A lysine reaches out from a strand at the edge of this binding site, and the starting binder rests both a phenylalanine and a glutamate against it. It belongs to a DUF1795 domain-containing protein from Sphingomonas, which presents a surface of strands bordered by a helix. The 86-residue minibinder lays its first helix across that surface, with its first strand alongside. All structures and effects on binding described here are computed predictions rather than measurements.

Target sequence: MAMSSYRTSVAVFDVPSHWQDQSIIAFRLPAAPGSGSDASFVLTKDTGKGIKPFSDYFDEQAGKVSRALPGYHEVRRELFQANECDAAWLEFQFEKDGRAMQLRQIYYDRGFLAVICTLTAPPAAIGFYEEEWRRVMASIVFDPPPAAPDFPRP

Starting binder: NNDENLGIMIVRFLLKLPDDPDDDDLRFATNLAKIIAVIETDDTLPAKDLRITFSDEIVKDDDGELYFLLTATVIYNPDDVDARRR

Predicted starting complex, target first:
Amino acid sequence: MAMSSYRTSVAVFDVPSHWQDQSIIAFRLPAAPGSGSDASFVLTKDTGKGIKPFSDYFDEQAGKVSRALPGYHEVRRELFQANECDAAWLEFQFEKDGRAMQLRQIYYDRGFLAVICTLTAPPAAIGFYEEEWRRVMASIVFDPPPAAPDFPRP
Amino acid sequence: NNDENLGIMIVRFLLKLPDDPDDDDLRFATNLAKIIAVIETDDTLPAKDLRITFSDEIVKDDDGELYFLLTATVIYNPDDVDARRR
């Protein structure tokens, strides 16, 4: 049956082409001095973007976040261009167990798929990660769409 | 029986849902809850390989408001927690 090569940081293996990739890539960032909490960087994918225009999709996502989280308040919201695609910045705080958390999400338009990178840290600590985060985000190179059914593999 | 004891930690996270949520609403809630659950790991948890499992359900409060409840169950070795004293 049709198989695709799949590469992780620790293994390469073949999976049936009809298996849907639900992978999440997550990193724990060491706590900033005096913070008491680690930060995280998480990359996720959203096929729910589908055929929606990117700005409509993003507005819907931002609206859902604002209604889902207690103590939500928006820090930054804008559409821009990055990494050769349409992108959107949604940054906000919300309250968990009496403590504020700050999330910075960058949405990338990949056609029928959105890629979302989320940096999370205490509000006072977000600036500590700014330089490293900026380098990571600038380094992102997305795979192009396949030119034919045979998807490129390394 | 073996003398070894395992600890269980349960972390719950609630996201408010709209009335009559559709598949997009549920997909959104699932994705966001998992992102936040990764973030909510207490740095006092053991570093060794432990099983973390997720379950979810839709719950309603006394006022009729709907929520997506994500439950993360962490099974850990208490000796690892003791060894990580700060």

Each variant is made from, and compared with, the best design so far, called the parent.

## Variant 1: L15F and L32G

Combining L15F in the binder's first strand with L32G in its helix is predicted to destabilize the complex. Both leucines lean on target Leu69 in the parent, whereas the variant cannot be placed reliably. Glycine removes a nonpolar side chain and tends to loosen helices, and phenylalanine may crowd the spot, so either could be responsible.

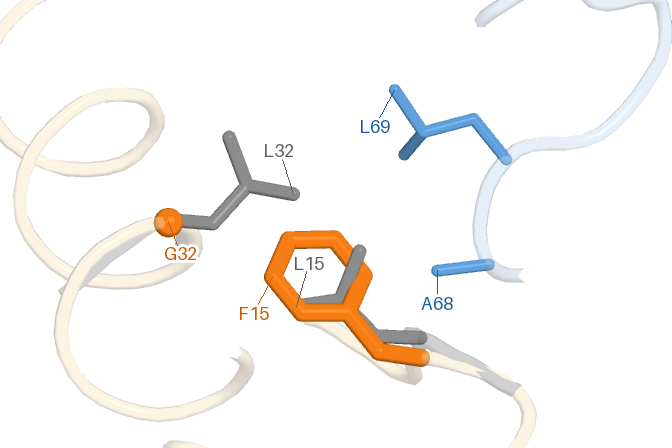
L15F and L32G beside target Ala68 and Leu69, with old side chains in gray, new ones in orange and target residues in blue. The close-ups each come from a single predicted structure, whose polar contacts are dashed; a bond that most other predictions lack is treated as absent in the text.

## Variant 2: K16I and R27K

With K16I in the first strand and R27K in the helix, predicted affinity is lower. The parent's Lys16 lies against target Ala68, their backbones hydrogen-bonded, and its Arg27 covers target Gly48. The variant has no dependable binding geometry, so the contacts cannot tell us which mutation matters.

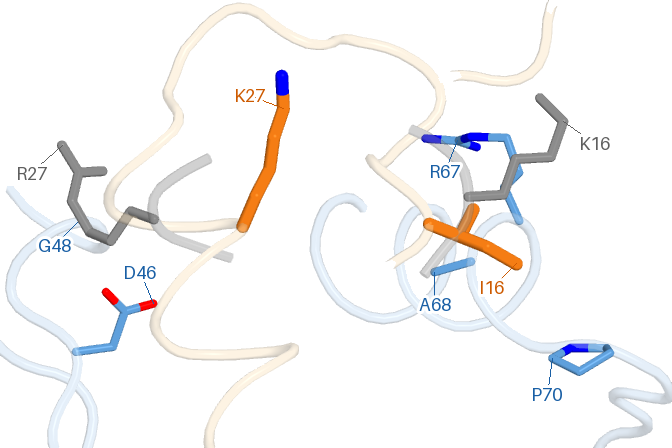
K16I and R27K, superimposed on the parent's pose, near target Asp46, Gly48, Arg67 and Ala68.

## Variant 3: N31V

N31V, midway along the helix, gives a poorer predicted binder. Asn31 only grazes target Lys45 and Asp46, yet with valine the binder's placement becomes uncertain. A branched, nonpolar side chain probably suits these charged neighbours less well than an amide does.

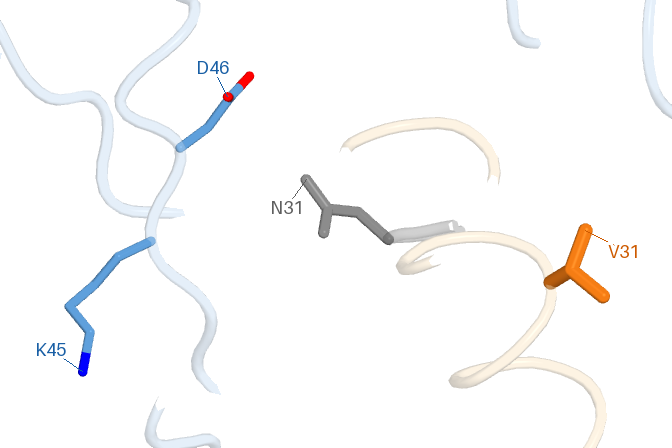
N31V, overlaid on the parent's pose, beside target Lys45 and Asp46.

## Variant 4: D42L

D42L, near the end of the helix, is predicted to stabilize the complex. The aspartate has no consistent partner, while the leucine's backbone hydrogen-bonds to target Arg28. The backbone of binder Leu45 also engages that arginine, and binder Asn31 gains a hydrogen bond to target Asp46. None of these bonds uses the new side chain, so leucine may work by helping the helix settle onto the target. D42L is carried forward.

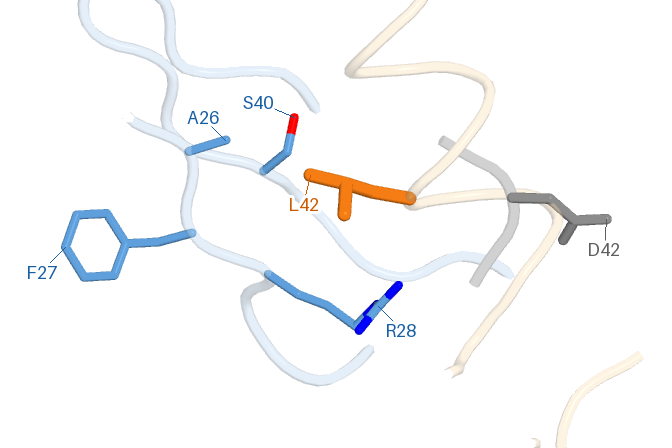
D42L near target Ala26, Phe27, Arg28 and Ser40, with the old binder superimposed on the new pose.

## Variant 5: R27Y

Early in the helix, R27Y underperforms in silico. Arg27 brushes target Asp46, Thr47 and Gly48, and the tyrosine makes similarly faint contact with target Gln20 and Thr47. Such light contacts explain little, although a rigid ring may be harder to accommodate here than a flexible chain.

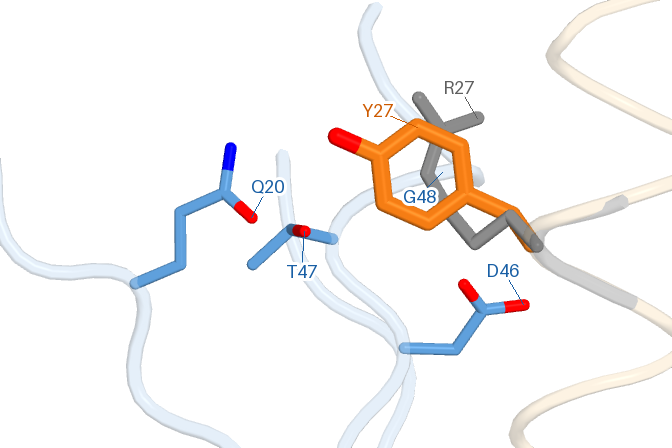
R27Y among target Gln20, Asp46, Thr47 and Gly48.

## Variant 6: F13V and D43M

F13V in the first strand and D43M at the end of the helix bring a large predicted gain. Asp43 has a hydrogen bond to target Ser37 and a salt bridge to target Arg99. Methionine trades these for a seat among target Asp38, Met101, Thr120, Ala121 and Pro122. Val13 gives up the phenylalanine's contacts with target Leu69 and Phe94 and only skims Lys96.

Elsewhere, target Lys96 gains a hydrogen bond to the backbone of binder Arg12 and contact with binder Ile36, while binder Lys16 settles against target Ala68. Filling the partly nonpolar pocket is an attractive explanation, but neither mutation is tested alone. Both join the parent.

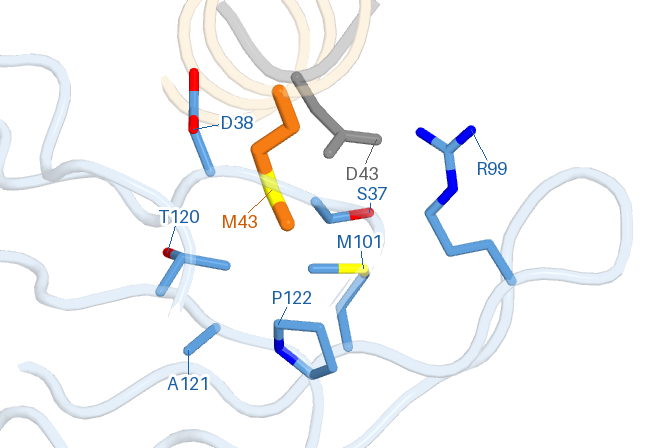
D43M with target Ser37, Asp38, Arg99, Met101, Thr120, Ala121 and Pro122.

## Variant 7: P46W and F54Y

Predicted affinity is much lower with P46W, in the loop after the helix, and F54Y, in the second strand. Pro46 lies just within reach of target Arg28 and Asp38, Phe54 has no lasting target contact, and the variant finds no reliable placement. The damage may be indirect, through the shape of the loop or the binder's own fold.

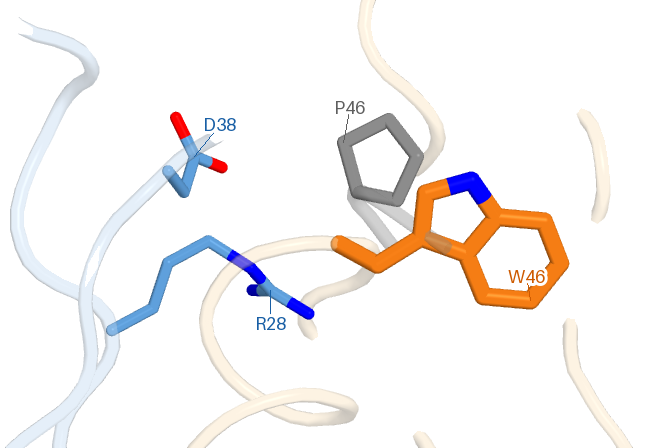
P46W, superimposed on the parent's pose, near target Arg28 and Asp38.

## Variant 8: F28Y and R85N

F28Y in the helix and R85N near the C terminus produce a predicted loss. Tyrosine keeps the ring's contacts with target Lys64 and Val65, reaches Gln61 and hydrogen-bonds to the Val65 backbone, but binder Ile35 comes away from target Thr118. Position 85 has no steady partner in either form. Making room for the hydroxyl may shift the helix, though the pair leaves the cause open.

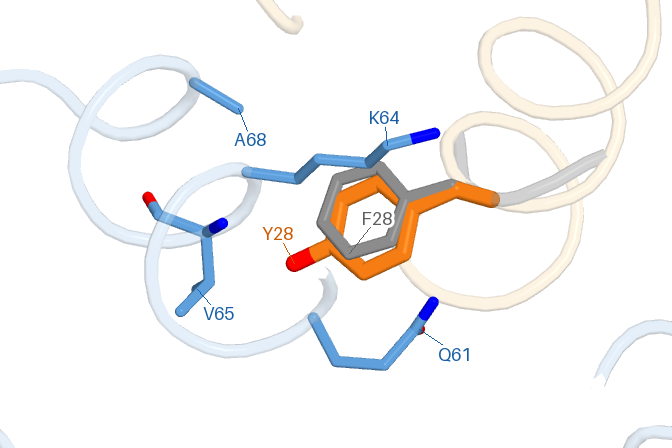
F28Y against target Gln61, Lys64, Val65 and Ala68.

## Variant 9: F28E

At the same helix position, F28E is predicted to destabilize the complex severely. Glutamate forms a salt bridge with target Lys64 and a hydrogen bond with Gln61, but it leaves Val65 and approaches the negative charge of Glu60. Although binder Leu32 now reaches target Val65, binder Asp24 loses its salt bridge to target Lys52, and binder Ile35 again leaves target Thr118. New polar bonds apparently cannot replace a nonpolar ring here.

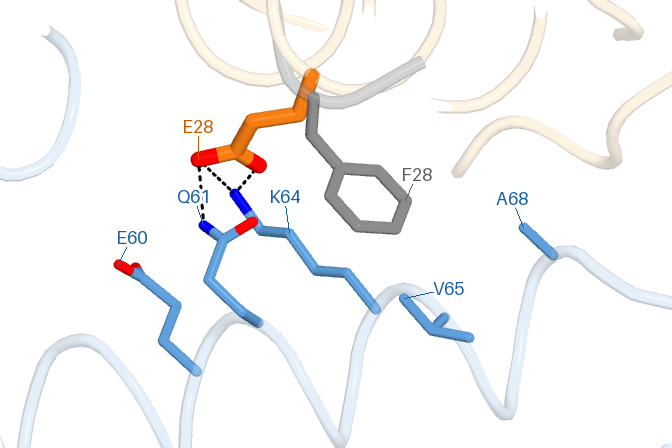
F28E beside target Glu60, Gln61, Lys64 and Val65.

## Variant 10: R27N and M43H

R27N and M43H, toward opposite ends of the helix, leave predicted affinity about the same, and the parent stays. Asn27 swaps contact with target Gly48 for a hydrogen bond to Asp46. His43 stays against target Asp38 and Thr120, adds Ala39 and hydrogen-bonds to Ser40 and the Asp38 backbone, while releasing Met101, Ala121 and Pro122. Polar bonds may be making up for lost packing.

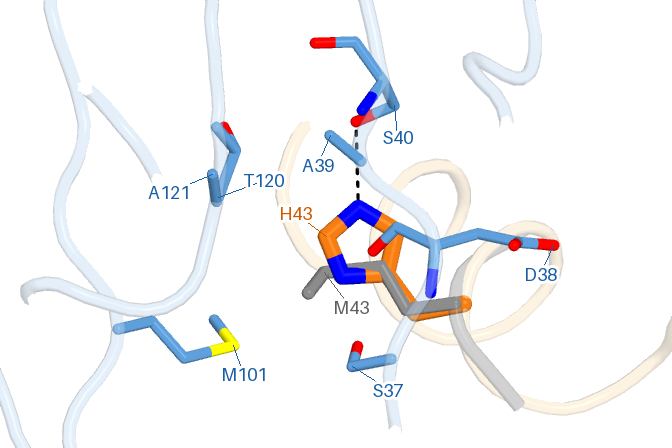
M43H among target Asp38, Ala39, Ser40, Met101 and Thr120.

## Variant 11: R12E and L42W

Pairing R12E in the first strand with L42W in the helix yields a far poorer predicted binder. Glu12 retains the backbone hydrogen bond to target Lys96. In this parent Leu42 rests on target Arg28 and Ser40. Tryptophan spreads onto Ala26 and Phe27 as well, but forfeits the backbone bond to Arg28, and binder Met43 slips off target Asp38. The bulky ring may displace the helix end, though the charge reversal could also contribute.

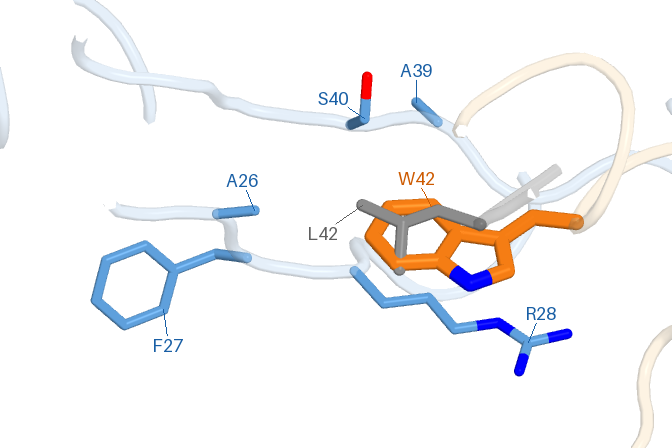
L42W over target Ala26, Phe27, Arg28 and Ser40.

## Variant 12: V38R

The helix mutation V38R lowers predicted affinity. Valine sits lightly over a nonpolar patch formed by target Ile24, Ala26 and Val42, of which arginine grazes only Ala26. Binder Lys34 and Ile35 also lose their respective contacts with target Ile24 and Thr118. The patch probably offers nothing to compensate a long, charged side chain.

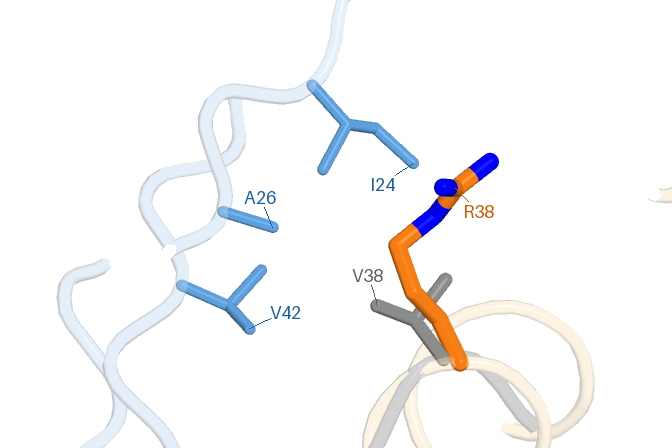
V38R facing target Ile24, Ala26 and Val42.

## Variant 13: I39S and E40D

Together, the neighbouring helix mutations I39S and E40D outperform the parent in silico. Serine keeps isoleucine's contact with target Thr120 and adds hydrogen bonds to it and to target Ser40, which suggests that this hydroxyl-bearing spot suits a small polar residue. Binder Asp40 keeps the salt bridge to target Lys96, lies against that residue and adds a bridge to Arg99, though the like-charged Asp97 remains close. The backbones of binder Met43 and target Asp38 also become hydrogen-bonded. Both mutations are kept.

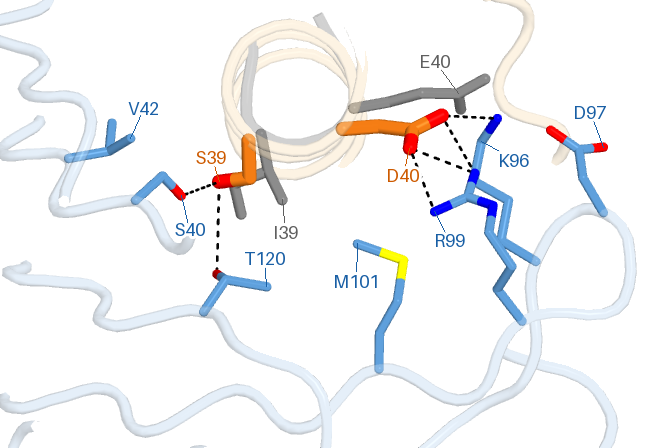
I39S and E40D with target Ser40, Lys96, Asp97, Arg99 and Thr120.

## Variant 14: V38M

V38M in the helix is essentially neutral in silico and is not retained. Methionine meets target Ala26 more fully than valine does, but the hydrogen bond from binder Asn31 to target Asp46 disappears. Since a long nonpolar chain is tolerated, arginine's difficulty here probably owes more to charge than to length.

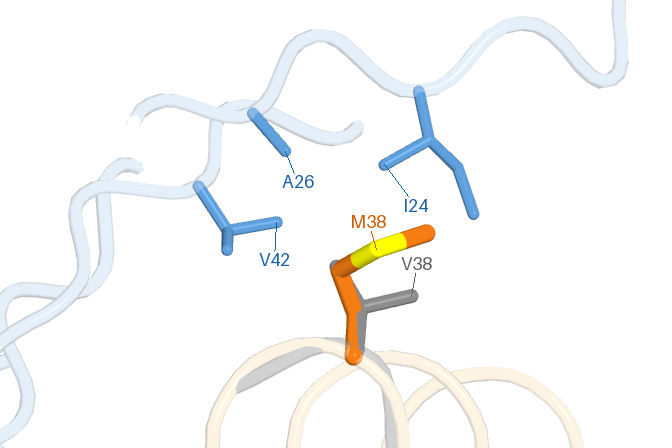
V38M beside target Ile24, Ala26 and Val42.

## Variant 15: T30S and D40E

Predicted binding hardly moves with T30S and D40E, both in the helix, so the parent stands. Neither residue at position 30 engages the target consistently. Restoring glutamate preserves the salt bridge to target Lys96 and drops the one to Arg99. That bridge therefore looks dispensable, which hints that Ser39 matters more in the I39S and E40D pair.

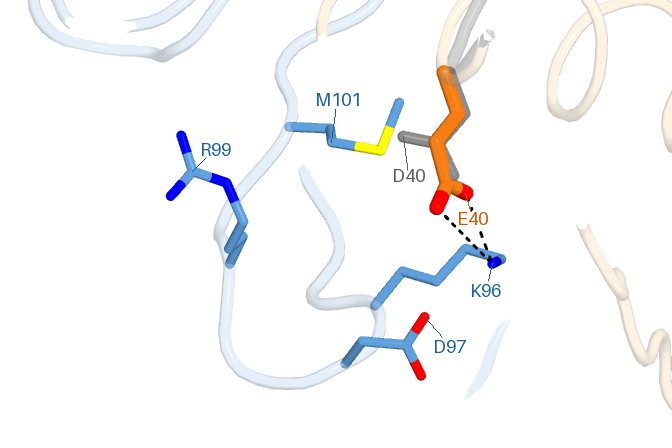
D40E near target Lys96, Asp97, Arg99 and Met101.

## Variant 16: R27N

On its own, R27N in the helix matches the parent in silico and is not carried forward. Contact with target Gly48 again gives way to a hydrogen bond with Asp46, and binder Arg85 comes to rest on target Asp38. The exchange seems to be an even one.

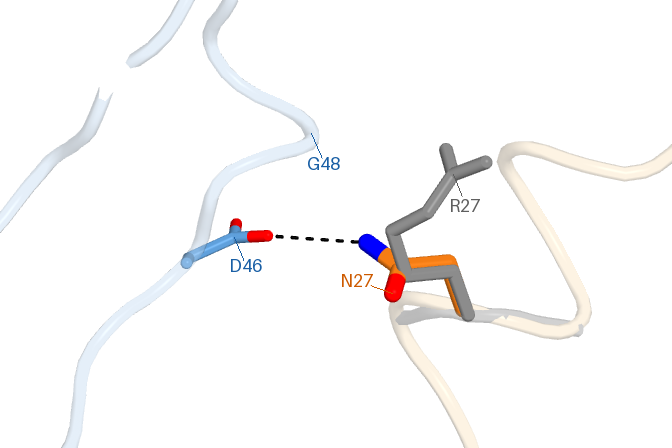
R27N next to target Asp46 and Gly48.

## Variant 17: N31R and R51A

N31R in the helix and R51A in the second strand give a comparable predicted binder, leaving the parent in place. Where Asn31 hydrogen-bonds to target Asp46, arginine forms a salt bridge, lies along target Thr44 and Ile116 and hydrogen-bonds to Gln61. Position 51 has no regular target contact either way. The cost of ordering and desolvating arginine may cancel its added contacts, or R51A may offset them.

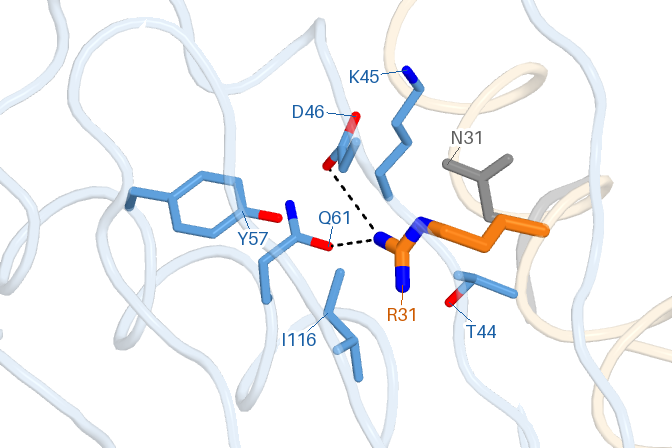
N31R among target Thr44, Asp46, Gln61 and Ile116.

## Variant 18: R12Y

R12Y in the first strand makes no appreciable difference to predicted affinity and is set aside. Tyrosine, like arginine and glutamate, hydrogen-bonds to target Lys96 through its backbone, which probably explains why the swap matters so little.

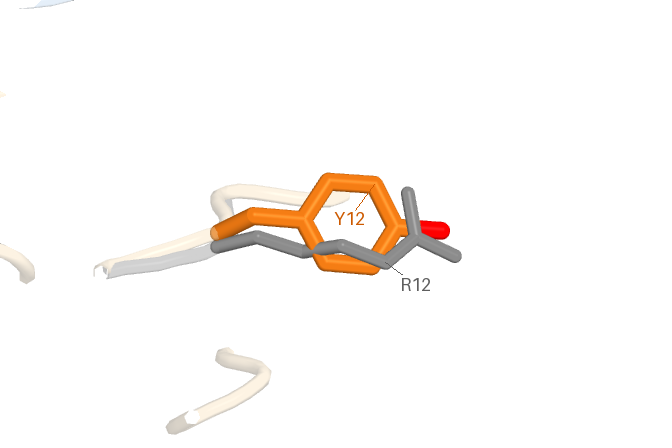
R12Y, with no target residue near enough to be shown.

## Variant 19: R27Y and L42M

The helix mutations R27Y and L42M result in a predicted loss. Tyr27 keeps contact with target Gly48 and hydrogen-bonds to Thr47, while Met42 reproduces leucine's contacts with target Arg28 and Ser40. Further away, binder Asp24, Asn31 and Met43 lose their polar links to target Lys52, Asp46 and Asp38, respectively. Tyrosine is the likelier cause, since it also underperforms alone in an earlier parent, but methionine may share in it.

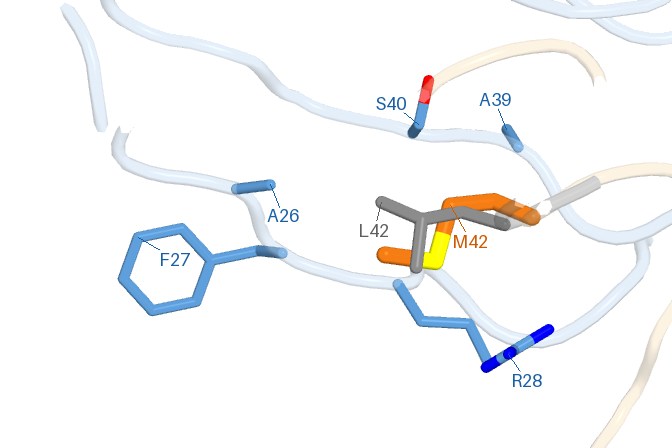
L42M beside target Ala26, Phe27, Arg28 and Ser40.

## The resulting design

The best design overall is variant 13, a far better predicted binder than the start, with a confidently modelled interface. It carries F13V, I39S, E40D, D42L and D43M.

Final binder: NNDENLGIMIVRVLLKLPDDPDDDDLRFATNLAKIIAVSDTLMTLPAKDLRITFSDEIVKDDDGELYFLLTATVIYNPDDVDARRR

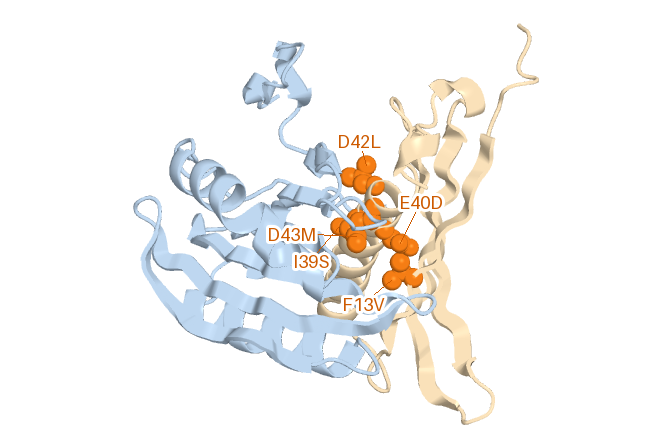
The whole final complex, with the target in pale blue, the binder in pale orange and side chains that differ from the start as orange spheres.

## What this target wants

The predictions favor a helix with a largely nonpolar face. Binder Phe28 lies on target Lys64 and Val65, and binder Leu32, Ile35 and Ile36 cover target Leu69, Thr44, Thr118 and Phe94. At the helix's start, Asp24 and Asp25 pair with target Lys52 and Lys64. Alongside, binder positions 12 and 16 hold target Lys96 and Ala68 through backbone hydrogen bonds.

Every predicted gain involves the far end of the helix. The favored arrangement has a small hydroxyl side chain at 39 facing target Ser40 and Thr120, and either acidic residue at 40 near target Lys96. Leucine at 42 accompanies backbone bonds from the helix end and following loop to target Arg28. Methionine at 43 fills the pocket by target Met101 and Pro122, where histidine also appears tolerated. Binder position 31 seems to need a polar partner for target Asp46, and position 38 a nonpolar side chain.

The predictions disfavor glutamate at 28 strongly, and also arginine at 38, valine at 31 and tyrosine at 27. Glycine at 32, tyrosine at 28 and tryptophan at 42 or 46 are suspect, though each is seen only with a second mutation. Extra local contacts often bring no predicted benefit, particularly when other contacts along the helix are lost in exchange.